The target was the YtzH-like protein, with the sequence: MTLNVSNQLALLSDILDEQHGECCASISECQQIGRLVQSILDQEQITDEQLLTILPEIYNYGRQGEYAQSLPNHVSSNKNNIRHWINAIEQTNLE

The starting antibody Fv, numbered sequentially along each chain, was: VH: QVQLVQSGAEVKKPGASVKVSCKASGYTFTDILIHWVRQAPGQGLEWIGYIFPVVGKIYYNQKFKNRVTMTRDTSTSTAYMELSRLRSEDTAVYYCARTAVRTDTPSRAFDIWGQGTTLTVSS VL: DIQMTQSPSSLSASVGDRVTITCKASQSVSNDGNNFLNWYQQKPGKAPKLLIYAASNLQSGVPSRFSGSGSGTDFTLTISPVQAEDFATYYCQQARSFPRTFGAGTKLELK

All structures and outcomes described here reflect computational predictions of the interface, not laboratory measurements.

The first variant carried heavy-chain L33K, changing a CDR-H1 leucine that rested against target P56. According to the prediction, this made the binder far worse at holding the target. No reliable binding geometry emerged, possibly because a charged amine was poorly tolerated at a nonpolar contact.

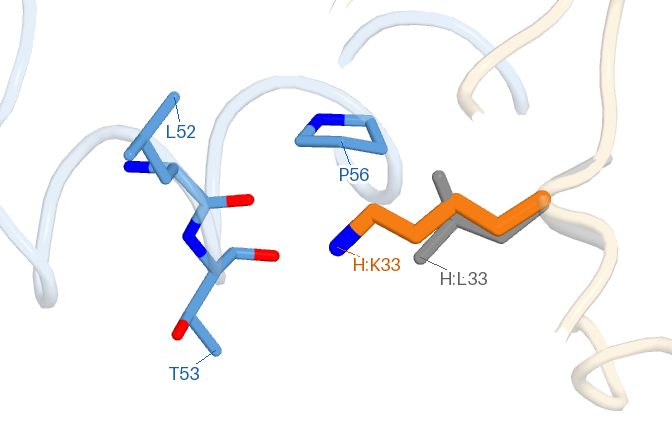
Heavy-chain L33K is overlaid on the parent's pose beside target L52, T53 and P56, with the old side chain gray, the new one orange and target residues blue. Only one of the repeated predictions is pictured each time, with dashes for its possible hydrogen bonds; the text goes by what most predictions agree on, which may be fewer bonds.

Light-chain S97G removed a CDR-L3 side chain that only grazed target E49. The change seemed neutral for predicted binding. Glycine made no consistent contact with the target, suggesting that the serine had contributed little.

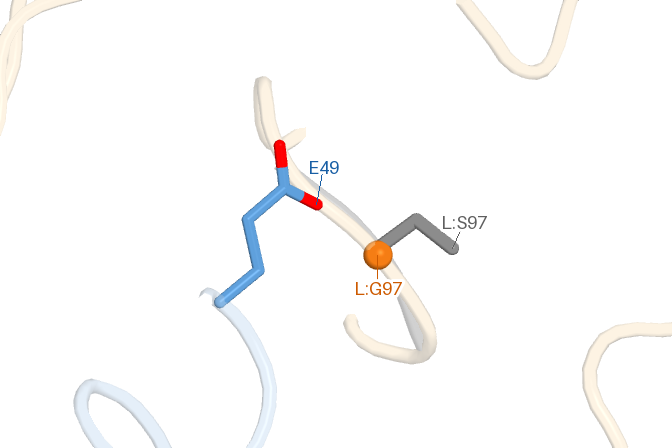
Light-chain S97G is shown with target E49.

In CDR-H2, heavy-chain V55H replaced a valine lying against target Q38 and L41. This variant was predicted to bind far worse than the parent sequence. It could not be placed with confidence, perhaps because the larger, more polar histidine fitted poorly beside the target leucine.

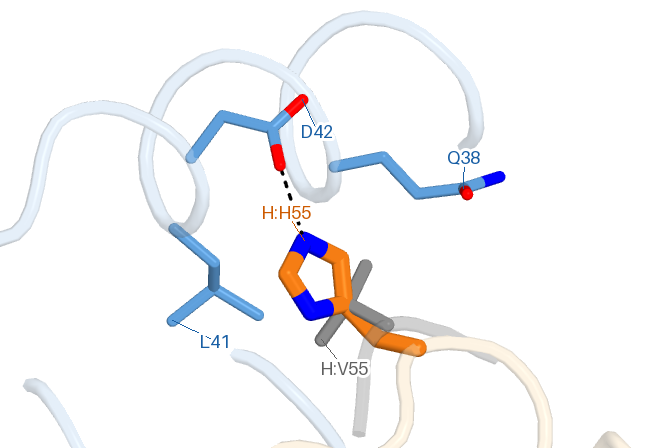
Heavy-chain V55H is shown with target Q38, L41 and D42.

Heavy-chain F52L changed the CDR-H2 phenylalanine that contacted target L41, P56 and Y59. With leucine, the antibody was expected to bind far less avidly. The complex had no dependable arrangement, suggesting that hydrophobicity alone could not replace the flat aromatic ring.

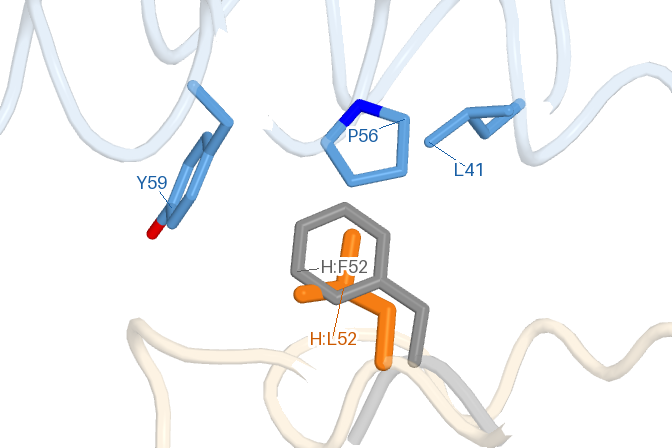
Heavy-chain F52L is shown with target L41, P56 and Y59.

Heavy-chain T105Y enlarged a CDR-H3 residue that brushed target N81. The predicted effect on affinity was beneficial, and the variant became the parent sequence. Tyrosine also touched target N81 only marginally. Elsewhere, light-chain D32 gained a hydrogen bond to target N87, while heavy-chain D31 lost a backbone hydrogen bond to target N60. These contacts did not clearly explain the gain.

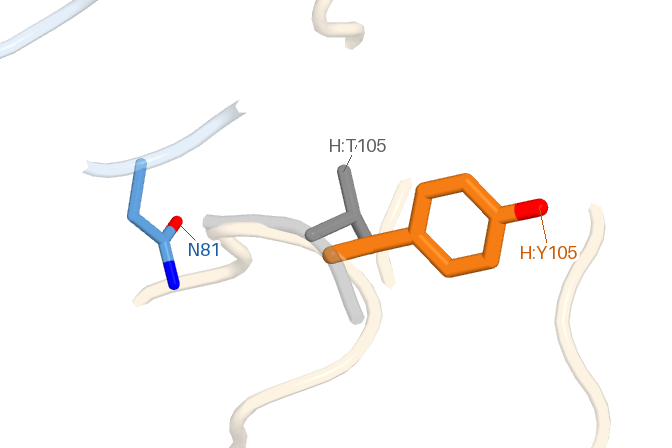
Heavy-chain T105Y is shown with target N81.

Heavy-chain V54L lengthened a CDR-H2 side chain that sat against target Q38 and Y59. Computed binding decreased. Leucine kept both partners, although heavy-chain T103 lost contact with target N78. The compact valine may have fitted better, but the local contacts offered no clear cause.

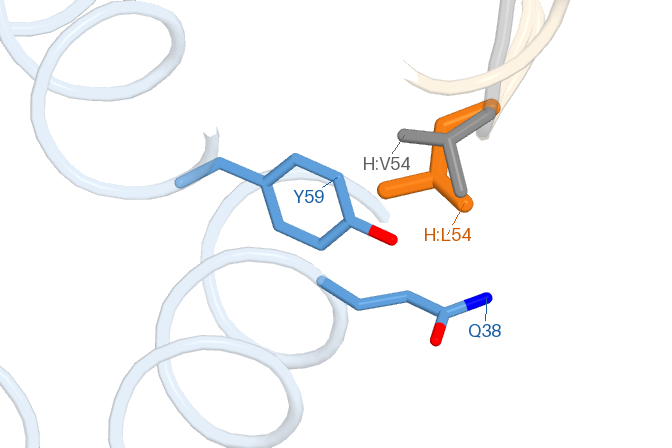
Heavy-chain V54L is shown with target Q38 and Y59.

Heavy-chain F52W placed a larger ring where phenylalanine met target L41, P56 and Y59. In the prediction, this left the binder much less able to hold the target. Tryptophan additionally reached target V37 and L55, but heavy-chain D31 and V54 lost their packing against target Y59 and Q38, respectively, and heavy-chain K57 lost its hydrogen bond to the target I46 backbone. The extra bulk probably displaced its neighbours.

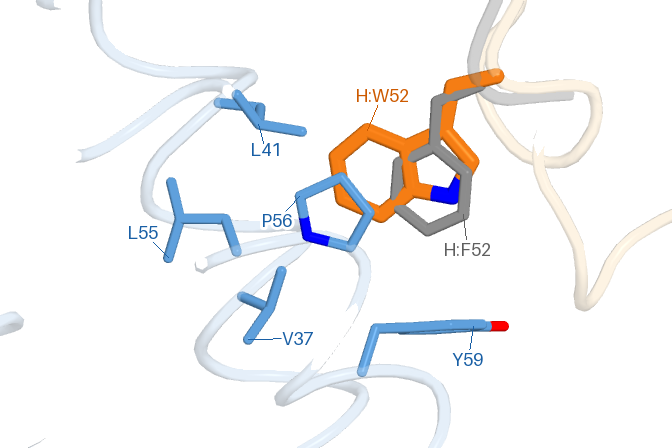
Heavy-chain F52W is shown with target V37, L41, L55, P56 and Y59.

Light-chain F36H altered a CDR-L1 ring that leaned on target H84. Modelled binding appeared essentially unaffected. Histidine made no stable target contact, and the interactions of heavy-chain T103 with target N78 and heavy-chain R108 with target H84 also disappeared, so these seemed dispensable in this background.

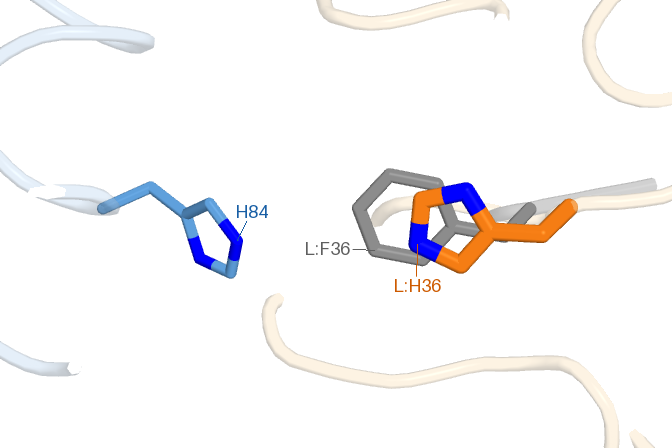
Light-chain F36H is shown with target H84.

Heavy-chain R108Y replaced a CDR-H3 arginine that packed against target T53, formed a salt bridge with target E57 and hydrogen-bonded to target H84. The variant was predicted to bind better than the parent sequence and took its place. Tyrosine packed against target T53 and E57 and retained the hydrogen bond. Heavy-chain Y59 and D104 gained hydrogen bonds to target E49 and N80, respectively, while those from heavy-chain K57 to target I46 and light-chain D32 to target H84 were lost. Packing may have suited this site better than charge pairing.

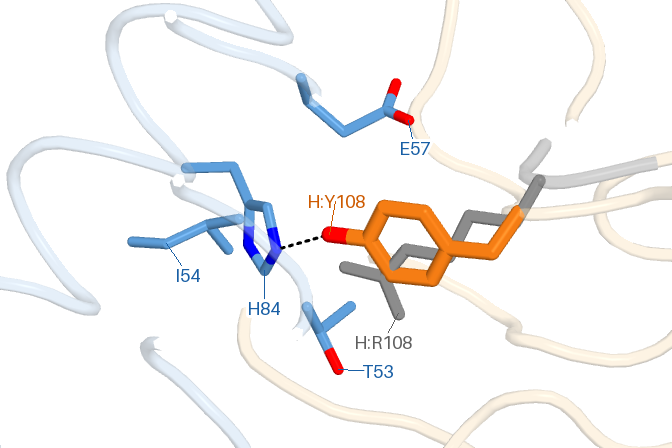
Heavy-chain R108Y is shown with target T53, I54, E57 and H84.

In CDR-L1, light-chain N31W changed an asparagine that scarcely reached target Q50, H84 and Q91. With tryptophan, the antibody was expected to bind more avidly, and the change was carried forward. The indole lay against target H84, N87, A88 and Q91, probably covering helical surface that asparagine was too small to span. Heavy-chain Y50 and V101 also gained packing against target L52 and N60, respectively, and heavy-chain K57 recovered its bond to target I46.

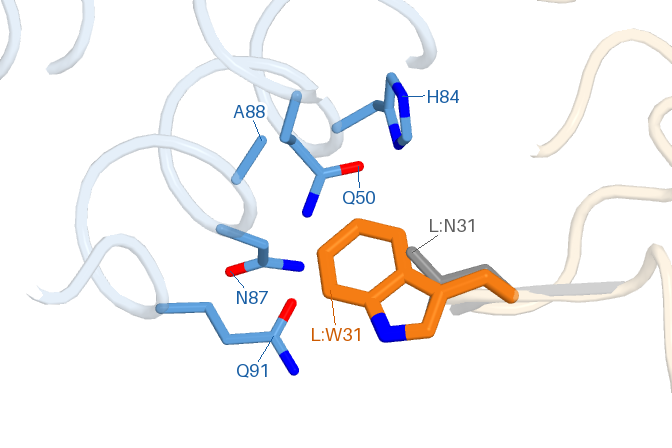
Light-chain N31W is shown with target Q50, H84, N87, A88 and Q91.

Heavy-chain Y108L exchanged the tyrosine that contacted target T53, E57 and H84. No appreciable effect on affinity was expected, and tyrosine was retained. Leucine kept the packing against target T53 and E57 without the bond to H84, while light-chain D32 and N34 gained contacts around target N80, R83 and H84. This again suggested that uncharged packing was sufficient here.

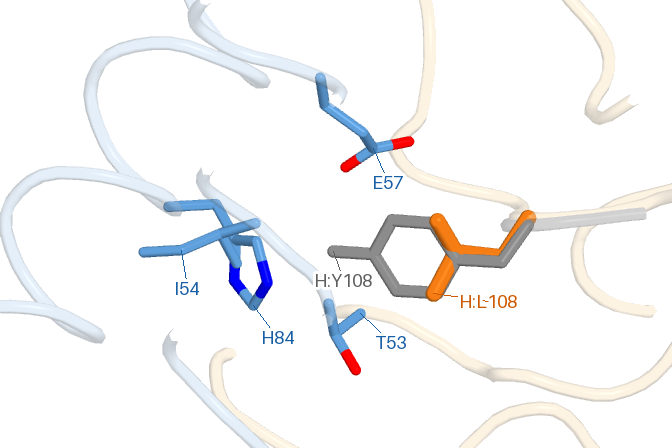
Heavy-chain Y108L is shown with target T53, I54, E57 and H84.

Heavy-chain F52P substituted proline for the ring nestled among target L41, P56 and Y59. Computed binding fell sharply. No credible complex was obtained, plausibly because proline both removed the aromatic surface and constrained the backbone.

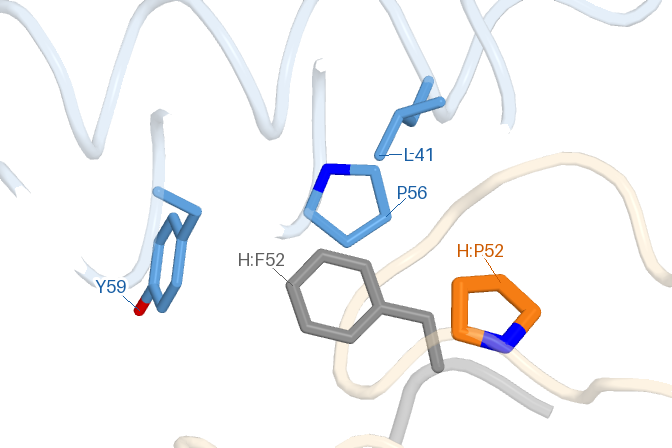
Heavy-chain F52P is overlaid on the parent's pose beside target L41, P56 and Y59.

Light-chain R100W replaced a CDR-L3 arginine that hydrogen-bonded to target T53. According to the prediction, the binder was no better or worse at holding the target. Tryptophan packed against the same threonine, while CDR-H3 lost packing at target S77 and N78 and gained it at N80 and N81. The gains and losses may have cancelled.

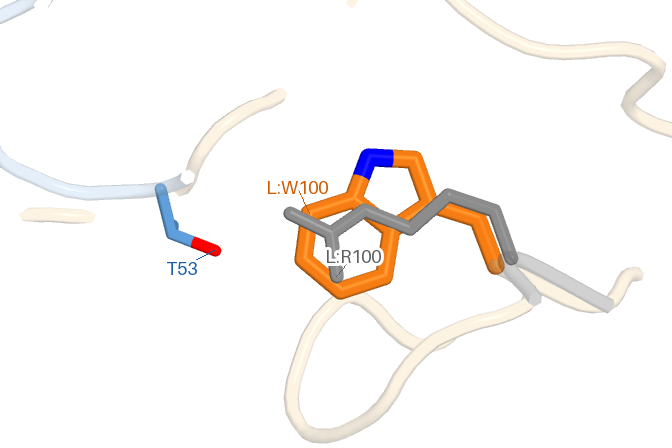
Light-chain R100W is shown with target T53.

Also in CDR-L3, light-chain F98H changed a residue that engaged target E49 through packing and a backbone hydrogen bond. The change seemed binding-neutral in the model. Histidine preserved both interactions, which may explain its tolerance. Heavy-chain Y50 and Y59 lost contact with target L52, whereas CDR-H3 gained packing against target N80 and N81.

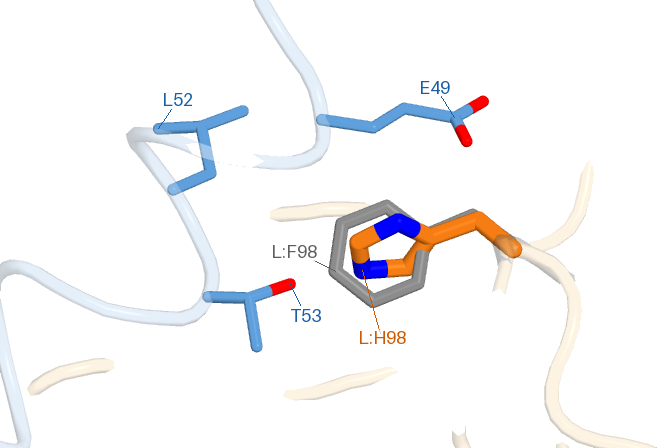
Light-chain F98H is shown with target E49, L52 and T53.

Light-chain W31L put leucine in place of the indole spanning target H84, N87, A88 and Q91. This variant was predicted to bind worse than the parent sequence. Leucine merely skimmed target Q50 and H84, and heavy-chain Y50 and K57 lost contacts around target I46 and L52. Like asparagine, it was probably too small to cover the patch.

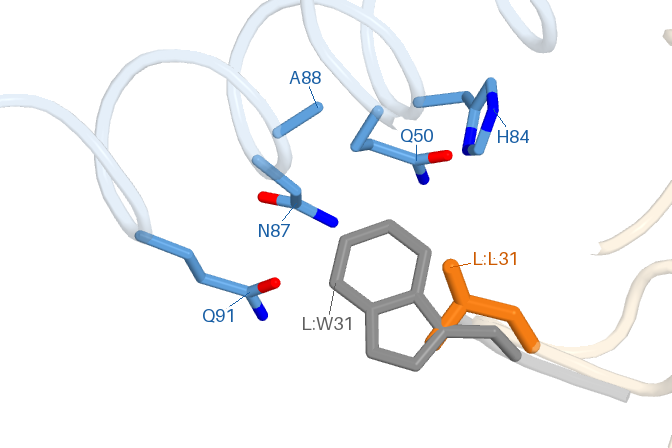
Light-chain W31L is shown with target Q50, H84, N87, A88 and Q91.

Heavy-chain Y59F removed the hydroxyl from a CDR-H2 tyrosine that hydrogen-bonded to target E49 and rested on target L52. The antibody was expected to bind much as before. Phenylalanine packed against both residues, implying that the ring sufficed without the hydrogen bond.

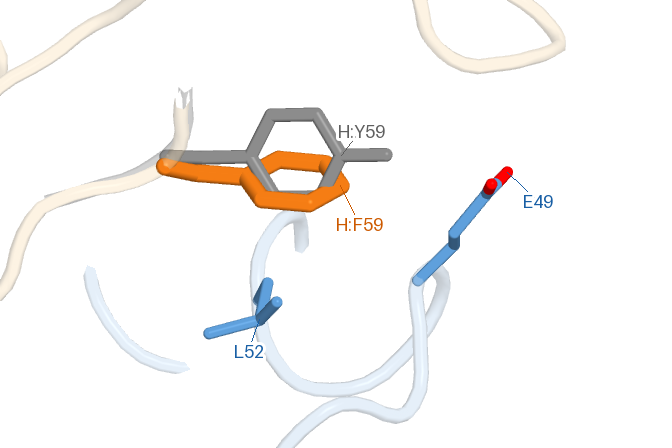
Heavy-chain Y59F is shown with target E49 and L52.

Light-chain F98R introduced a positive charge where phenylalanine packed against target E49 and made a backbone hydrogen bond to it. The predicted effect on affinity was strongly detrimental. Arginine kept those interactions, adding a salt bridge to target E49 and packing against target L52. However, heavy-chain Y50 lost both its packing and its hydrogen bond with target L52, and heavy-chain V54 parted from target Q38. The long, charged side chain may have disturbed CDR-H2, although the heavy-chain Y50 losses alone could not explain the result, since they also accompanied histidine.

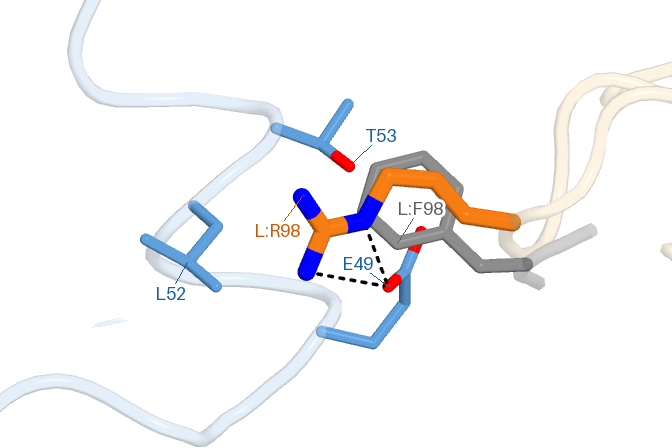
Light-chain F98R is shown with target E49, L52 and T53.

The best design combined heavy-chain T105Y and R108Y with light-chain N31W. Its interface was confidently modelled, and it was predicted to bind far better than the starting antibody. Its sequence was: VH: QVQLVQSGAEVKKPGASVKVSCKASGYTFTDILIHWVRQAPGQGLEWIGYIFPVVGKIYYNQKFKNRVTMTRDTSTSTAYMELSRLRSEDTAVYYCARTAVRTDYPSYAFDIWGQGTTLTVSS VL: DIQMTQSPSSLSASVGDRVTITCKASQSVSWDGNNFLNWYQQKPGKAPKLLIYAASNLQSGVPSRFSGSGSGTDFTLTISPVQAEDFATYYCQQARSFPRTFGAGTKLELK

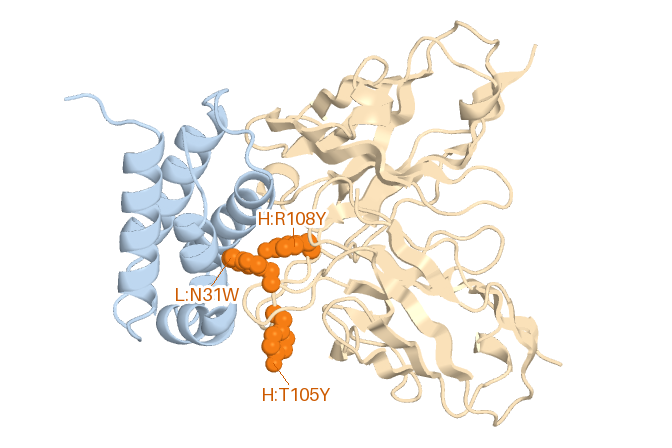
The final complex is shown with the target pale blue, the binder pale orange and the side chains that differ from the start as orange spheres.

Overall, the predictions favored a closely fitted hydrophobic group against target Q38, L41, P56 and Y59, formed by heavy-chain L33, F52, V54 and V55. Phenylalanine outperformed every replacement tried at its centre. They also favored a broad aromatic side chain at light-chain position 31, across the target helix from H84 to Q91, and an uncharged packing residue, tyrosine or leucine, at heavy-chain position 108. Tyrosine was preferred to threonine at heavy-chain position 105 for unclear reasons, while heavy-chain position 59 and light-chain positions 36, 97 and 100 tolerated the changes tried. The features to avoid were charge, polarity or altered size within the hydrophobic group, and arginine in place of a ring at light-chain position 98, even when the new side chain itself made additional contacts.